Student: The target is a tyrosine protein phosphatase from Alphaproteobacteria.

Target sequence: MRLTRLDDSDLARLESALDAAGLPYDDVREAGRFFYWSDGPHASFVGLEVFGGDALLRSLVVPLGARGKGLGRRVVETLLVEASESGIERLWLLTTTAEAFFAAIGFEPVARQEAPPAIRTTREFRDLCPASATFMKLDLARNRL

Starting minibinder: MVLYRRYVRSRDVFIEFVLFKDPNGKYYYLIAFYRDRRGGKVTRWHVNVYEIDEDEADLLELDDVVI

The predicted pose of the binder on its target:
Amino acid sequence: MRLTRLDDSDLARLESALDAAGLPYDDVREAGRFFYWSDGPHASFVGLEVFGGDALLRSLVVPLGARGKGLGRRVVETLLVEASESGIERLWLLTTTAEAFFAAIGFEPVARQEAPPAIRTTREFRDLCPASATFMKLDLARNRL
Amino acid sequence: MVLYRRYVRSRDVFIEFVLFKDPNGKYYYLIAFYRDRRGGKVTRWHVNVYEIDEDEADLLELDDVVI
């Protein structure tokens, strides 16, 4: 699987996929966001908001017609490689429905008070995700030697 | 028994992902981080191993994920 960065001309595809999944998309055109789509006949999408060594993982969508094929796992795995190459040390996310999936990949539930200041300023952390969403963390390898 | 193995590369970093079951029937998800250094030398700098249950292993294959 290859992830290709979306440019501004492709954001309408992302918005349609988020809308179809019942996920928020009001902020996808705001600055500081990086969105990607997977190769193949049924594109999956994922996004990052990057703040130094911290990044918020967001807007992960596997289309209904492509589910049950391990595509969501593959998207996250490929994103971990790109994040590590870019020097990201910690990934953060909020989820209401996928806690067990991300726990299986090694994310741990954490208190919202553990969020770095920059993550606390994100739209996802502040208002787009419900208060019931689980906040989760993955430490990428810190050994940058 | 290896149930799943994948290598993913971006420029100098690559990661090995392994889902496996030990002889006692326990499931593990392993993530091994590698970096190519100058001269083609490969350095492994980190390995995470997560013990998971059968339902969690099934979720990794089922892939019904949106966030």

All structures and binding effects here are computed estimates, untested by experiment.

The first design is R11W+D63Y. Binder Arg11 forms a salt bridge with target Glu85, and Asp63 hydrogen-bonds to the target's backbone from Gly70 to Arg73. What's the predicted effect on binding?

Tutor: Negative. Trp11 still touches Glu85 but cannot pair with its charge, while Tyr63 trades those backbone bonds for contacts with target Thr97, Ala98 and Phe101. Either replacement could be responsible. The starting sequence remains the working design.

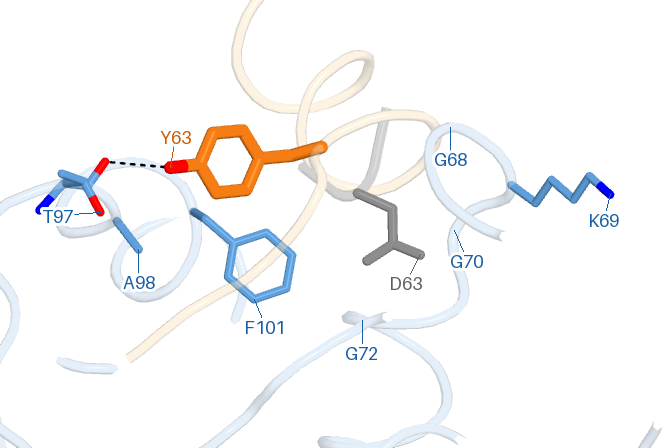
D63Y near target Gly70, Thr97 and Phe101, with the old side chain gray, the new one orange and target residues blue. Each close-up shows one of several predicted models, with close polar atoms joined by dashes; only those that persist from model to model count as bonds in the text.

Student: Binder Phe17 lies against target Glu77 and Leu80, Glu56 against Ala104, and Ile67 among Leu57, Leu60, Leu93 and Phe102. Does F17D+E56Y+I67L improve predicted binding over the working design?

Tutor: No, it declines sharply, with no reliable placement on the target. Putting aspartate beside the target's acidic Glu77 is a plausible cause, though these replacements aren't separated.

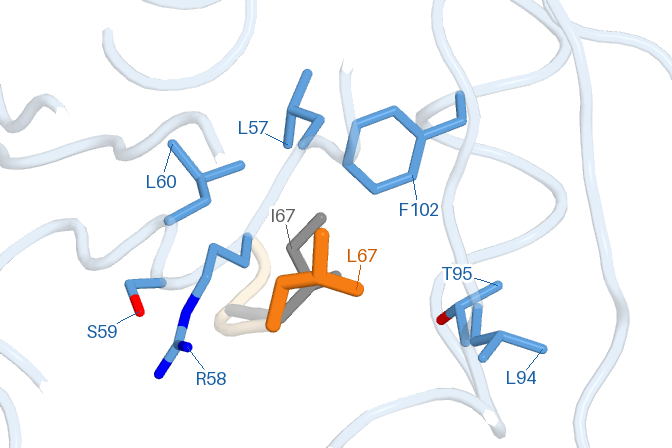
I67L with target Leu57, Leu60 and Phe102.

Student: Does Y29H+I52L make a weaker binder? Binder Tyr29 hydrogen-bonds to target Glu77 and touches Ile105; Ile52 touches Ala104.

Tutor: Not weaker, just equivalent in the model, so it isn't kept. His29 stays against Ile105 and bonds to the target's Ala104 backbone, perhaps offsetting the lost Glu77 bond. Leu52 preserves the Ala104 contact.

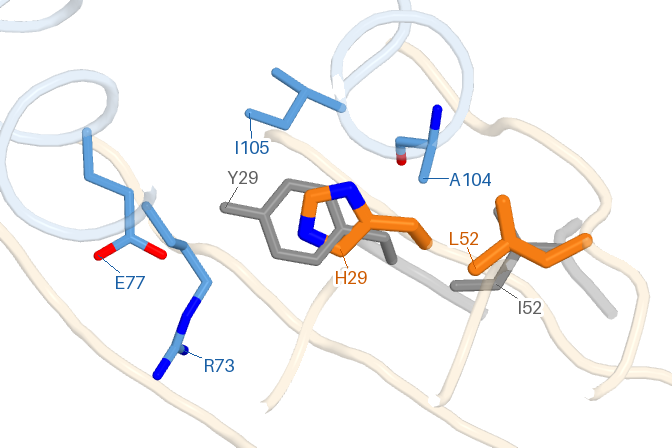
Y29H+I52L with target Glu77, Ala104 and Ile105.

Student: Binder Tyr4 rests against target Arg73 and Glu77, hydrogen-bonding to both. What's the effect of Y4F?

Tutor: Strongly negative, by prediction, and the complex becomes uncertain. Only a hydroxyl is removed, which suggests that these charged residues need a polar partner as well as a ring.

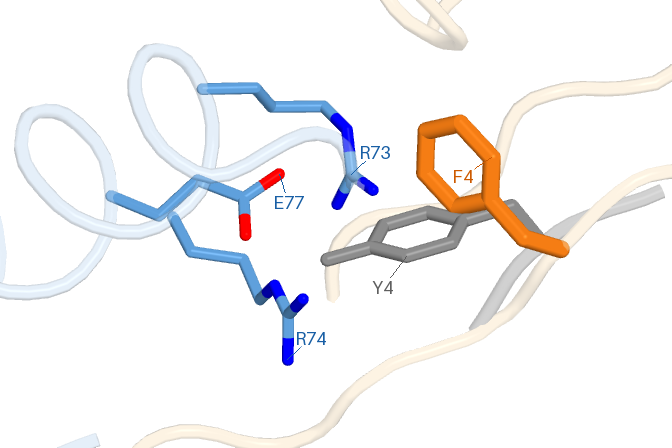
Y4F with target Arg73, Arg74 and Glu77.

Student: Does Y29K+F33L improve on the working design? Binder Tyr29 meets target Glu77 and Ile105, and Phe33 meets Leu140.

Tutor: No, predicted binding falls steeply, and no dependable arrangement emerges. Both rings disappear. Since histidine is tolerated at 29, a flat ring may matter there, but Leu33 could also contribute.

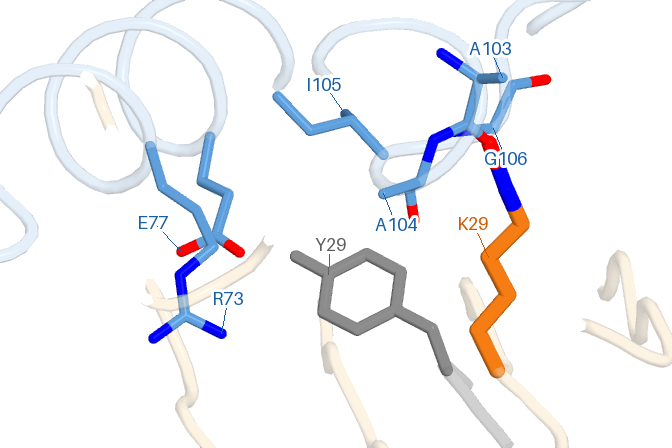
Y29K with target Glu77, Ala104 and Ile105.

Student: Binder Arg37 only grazes target Leu145. Does R37F weaken binding?

Tutor: No, it's computed to be equivalent and isn't adopted. Phe37 also just brushes Leu145, probably too far out for extra hydrophobic surface to count.

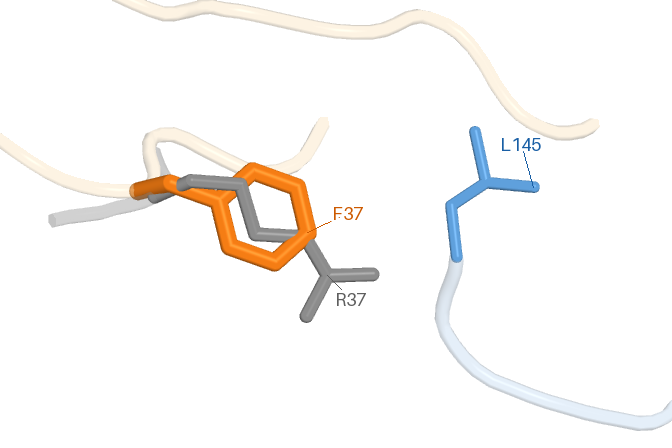
R37F with target Leu145.

Student: Binder Val13 touches target Ser84 and Glu85, with a backbone hydrogen bond to the latter. What's the effect of V13L?

Tutor: Neutral in the prediction, so Val13 stays. Leucine keeps both neighbors but loses the bond. This spot apparently accommodates either aliphatic side chain.

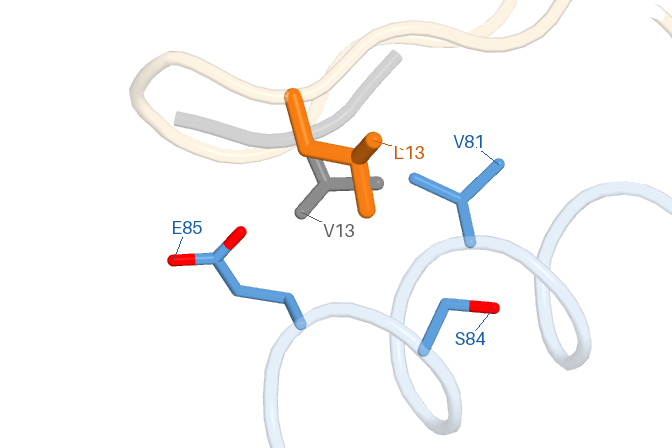
V13L with target Val81, Ser84 and Glu85.

Student: Binder Arg6 has a salt bridge to target Glu77 and hydrogen bonds to Thr78 and the Arg74 backbone. Ser10 bonds to target Glu82, beside Val81 and Glu85. Is binding improved with R6Y+S10R?

Tutor: No, it's predicted to decline, and the binder's position is unclear. Tyrosine cannot reproduce arginine's charge pairing, which may matter, but Arg10 arrives with it.

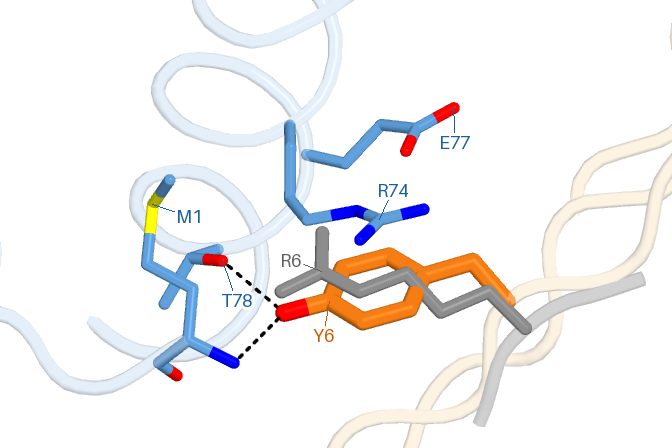
R6Y with target Arg74, Glu77 and Thr78.

Student: Is F17L a weaker binder? Binder Phe17 sits on target Glu77 and Leu80.

Tutor: Yes, predicted to be much weaker, without a trustworthy binding geometry. Leucine is hydrophobic too, so the ring's size and shape probably matter, whether for covering the target's helix or supporting the binder's sheet.

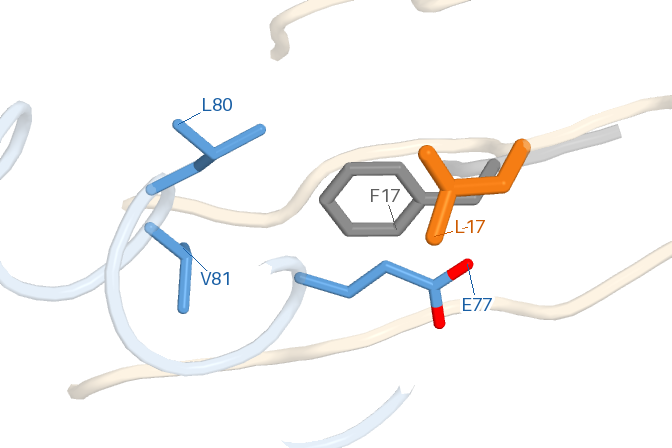
F17L with target Glu77, Leu80 and Val81.

Student: What's the effect of S10H+I31Q? Binder Ser10 bonds to target Glu82, and Ile31 hardly reaches Leu80 and Ile105.

Tutor: Strongly positive in the model, making this the working design. His10 gives up the bond but lies across target Val81, Glu82 and Glu85. Gln31 hydrogen-bonds to the target's Ile105 backbone, which an isoleucine side chain cannot do. Broader coverage and a new polar anchor may both help.

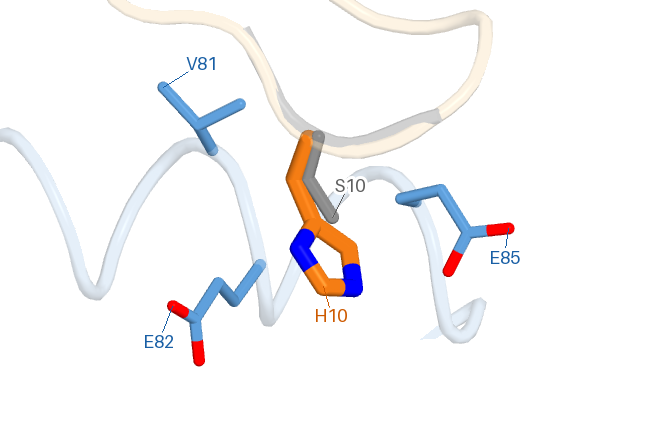
S10H with target Val81, Glu82 and Glu85.

Student: Binder Glu56 leans on target Ala104. Does E56Q bind better than the new working design?

Tutor: Yes, predicted binding improves, and Gln56 is carried forward. It touches target Ala100 and Ala104 and bonds to the Ala100 backbone. The likely reason is that an amide can donate a hydrogen bond to a carbonyl, whereas a charged carboxylate cannot. Elsewhere, binder Asp63 loses its bonds to target Gly70 and Leu71.

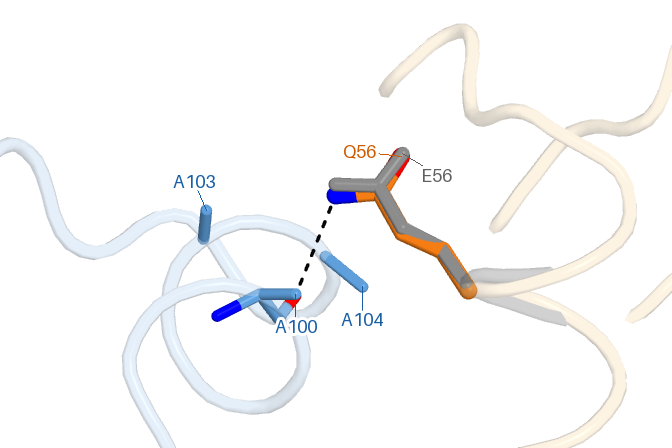
E56Q with target Ala100, Ala103 and Ala104.

Student: Does R11I+I67Y weaken binding? Binder Arg11 pairs with target Glu85. Ile67 nestles among target Leu57, Leu60, Leu93 and Phe102, with backbone bonds to Ser59 and Leu60.

Tutor: Yes, the model makes it far weaker. Ile11 touches Glu85 without a salt bridge, and Tyr67 merely skims target Leu23, Leu60, Thr95 and Phe102. Tyrosine may be too bulky for isoleucine's pocket, although its effect isn't isolated.

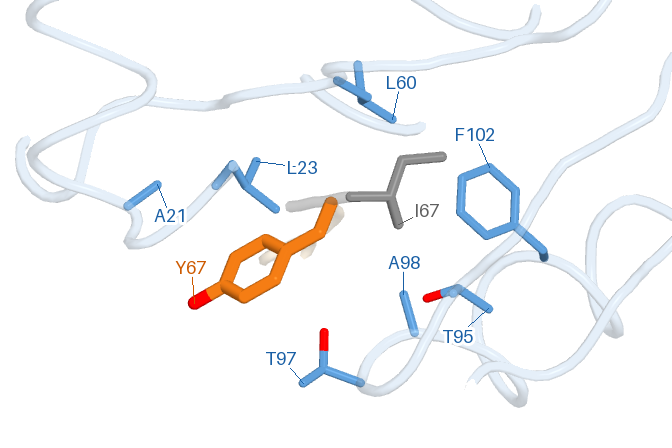
I67Y with target Leu23, Leu60, Thr95 and Phe102.

Student: Binder Tyr4 bonds to target Arg73 and Glu77, while binder Leu60 fits among Arg73, Phe101, Ala104 and Ile105. What's the effect of Y4F+L60F?

Tutor: Strongly negative, as modeled. Phe4 scarcely reaches Arg73, and Phe60 keeps Arg73 but leaves its hydrophobic partners. Y4F alone is already damaging, so the cost of Phe60 is uncertain.

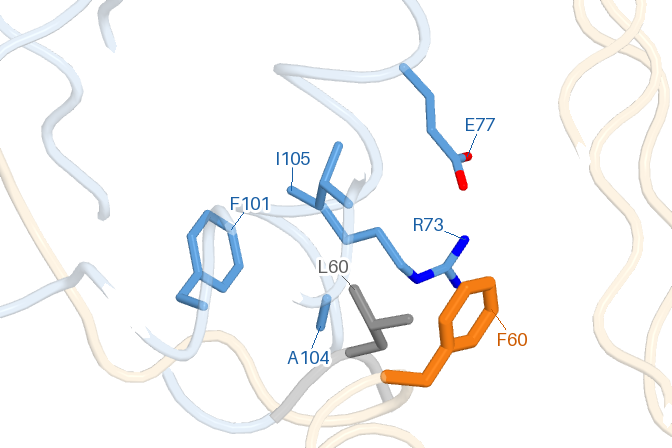
L60F with target Arg73, Phe101, Ala104 and Ile105.

Student: Binder Asp12 sits near the like charge of target Glu85, Val13 touches that glutamate, and Asp63 now only brushes Gly70. Does D12R+V13L+D63G improve binding?

Tutor: Yes, it's predicted to, and this becomes the working design. Arg12 bonds through its backbone to Glu85, Leu13 spans target Val81, Ser84 and Glu85, and Gly63 makes a backbone bond with target Gly72. Binder Arg35 takes over the Glu85 salt bridge from Arg11. Since V13L alone was neutral earlier, relieved repulsion or a more flexible loop may explain the gain.

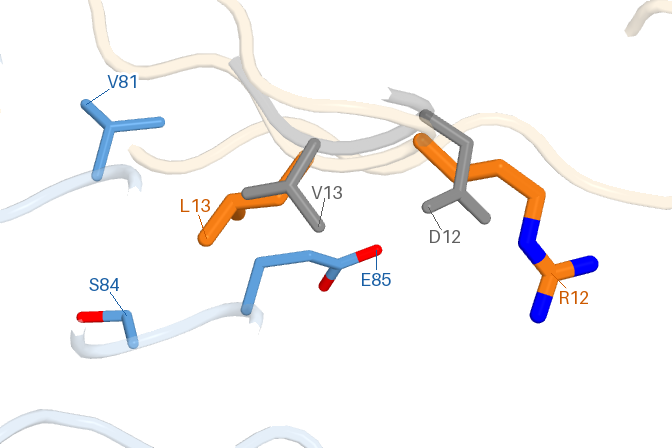
D12R+V13L with target Val81, Ser84 and Glu85.

Student: Binder Arg9 has only a glancing contact with target Val81. Does R9L make a weaker binder?

Tutor: Yes, weaker by prediction. Leu9 is just as peripheral, and binder His10 loses its contact with Val81. The effect may be indirect; position 9's own contacts don't explain it.

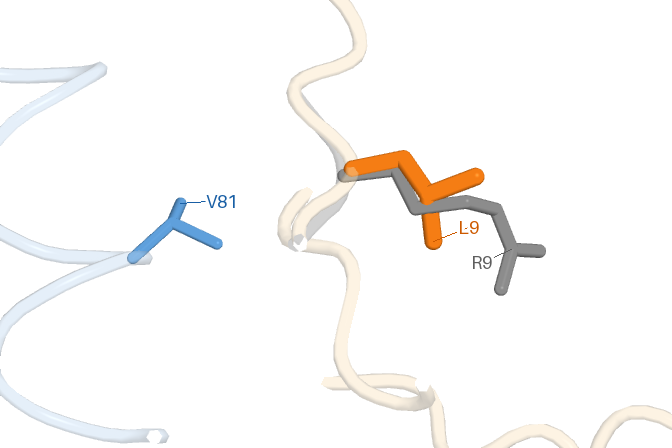
R9L with target Val81.

Student: What's the effect of Y29L+R35P+I67N? Binder Tyr29 bonds to target Glu77, Arg35 pairs with Glu85, and Ile67 fills the pocket by Leu57 and Phe102.

Tutor: Strongly negative in the computation, with no convincing complex. Any of them could hurt: leucine removes a ring and its hydroxyl, proline disrupts strands, and asparagine is polar for that pocket.

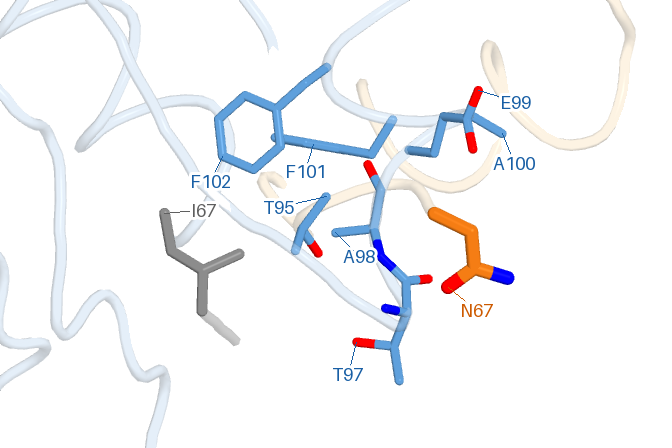
I67N laid onto the working design's pose, with target Thr95, Phe101 and Phe102.

Student: Binder Ile15 touches target Val81, Gln56 bonds to the Ala100 backbone, and binder Leu60 contacts Phe101, Ala104 and Ile105. Does I15K+Q56M+L60Q bind better?

Tutor: No, predicted binding drops greatly, and the docking is unresolved. Hydrophobic contacts receive charged or polar side chains while a hydrogen-bond donor disappears, so there are several possible causes.

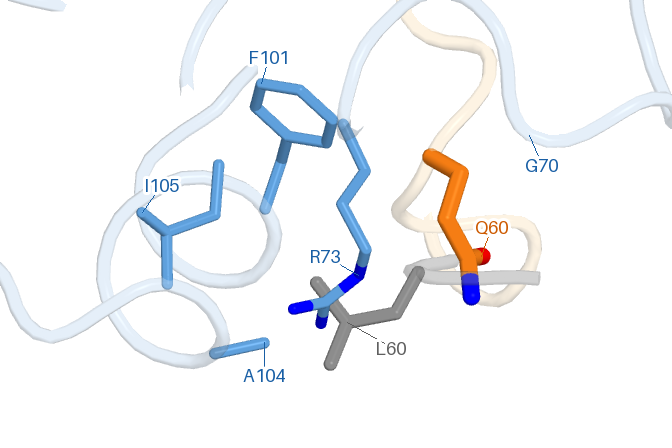
L60Q with target Arg73, Phe101, Ala104 and Ile105.

Student: Is R9Y+Q31M+Q56E weaker? Binder Arg9 grazes target Val81, while Gln31 and Gln56 bond to the target's backbone at Ile105 and Ala100.

Tutor: Yes, far weaker in the model. Tyr9 stays marginal, Met31 rests on target Leu80 and Ile105, and Glu56 retains only Ala104. Both backbone bonds vanish. That fits the earlier benefit of Gln56 and hints that hydrophobic contact at 31 is no substitute.

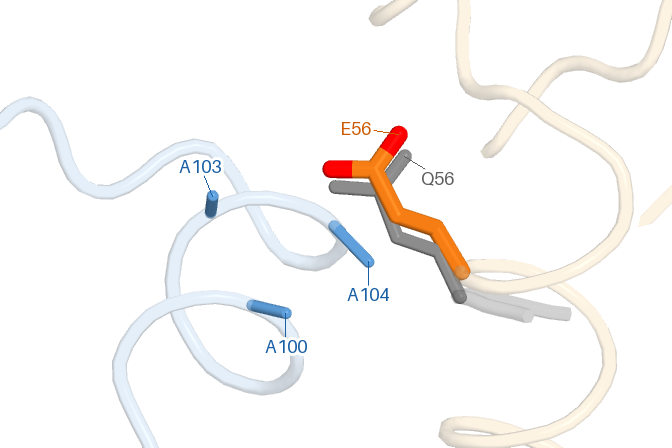
Q56E with target Ala100, Ala103 and Ala104.

Student: Binder Val8 lies on target Thr78 and Val81, and Glu61 bonds through its backbone to Arg73. What's the effect of V8R+E61D?

Tutor: Neutral by prediction, so it isn't kept. Arg8 gains a salt bridge with target Glu77 as binder Arg6 loses its own, and it sits near the positive Arg73 and Arg74. Asp61 makes only faint contact. Gains and losses seem to cancel.

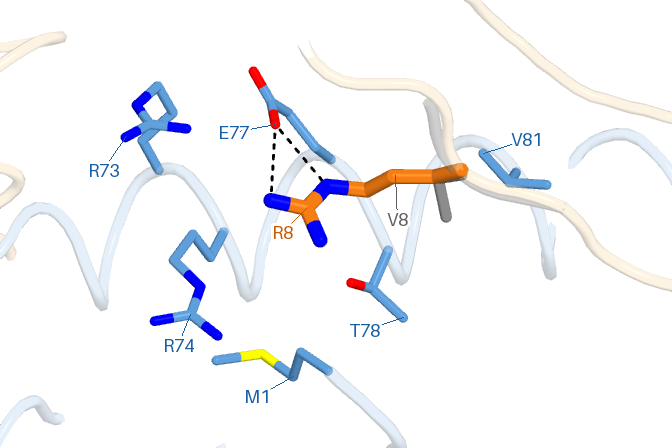
V8R with target Arg73, Arg74, Glu77 and Val81.

Student: Which design is best overall?

Tutor: The one carrying S10H+D12R+V13L+I31Q+E56Q+D63G. It has a confidently modeled interface and is predicted to bind far better than the start.

Final sequence: MVLYRRYVRHRRLFIEFVLFKDPNGKYYYLQAFYRDRRGGKVTRWHVNVYEIDEDQADLLELGDVVI

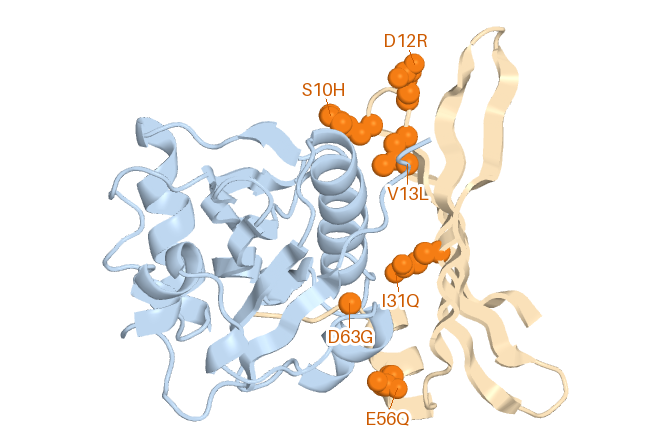
The final complex, with the target pale blue, the binder pale orange and side chains that differ from the start as orange spheres.

Student: What does this target want from a binder?

Tutor: Along the target's helix from Arg73 to Glu85, the predictions favor a mixed surface. The clearest requirements are binder Tyr4, with its hydroxyl, and the ring of Phe17. Arg6 pairs with target Glu77, a ring seems useful at binder position 29, and aliphatic residues at 13 and 15 cover target Val81. Near target Glu85, the favored design has His10, Arg12 and Arg35.

The target's backbone at Ala100 and Ile105 appears to reward neutral hydrogen-bond donors, supplied by binder Gln56 and Gln31, with firmer evidence for Gln56. Binder Leu60 and Ile67 occupy hydrophobic sites by target Phe101 and Phe102, and Gly63 lies against the start of the target's helix.

The predictions argue against losing the Tyr4 hydroxyl, shrinking Phe17, or placing an acid at 56. More tentatively, since those replacements come in groups, they disfavor an acid at 12 and aromatic or polar residues at 60 and 67. Extra hydrophobicity at the binder's fringe, at 9 or 37, brings no predicted gain.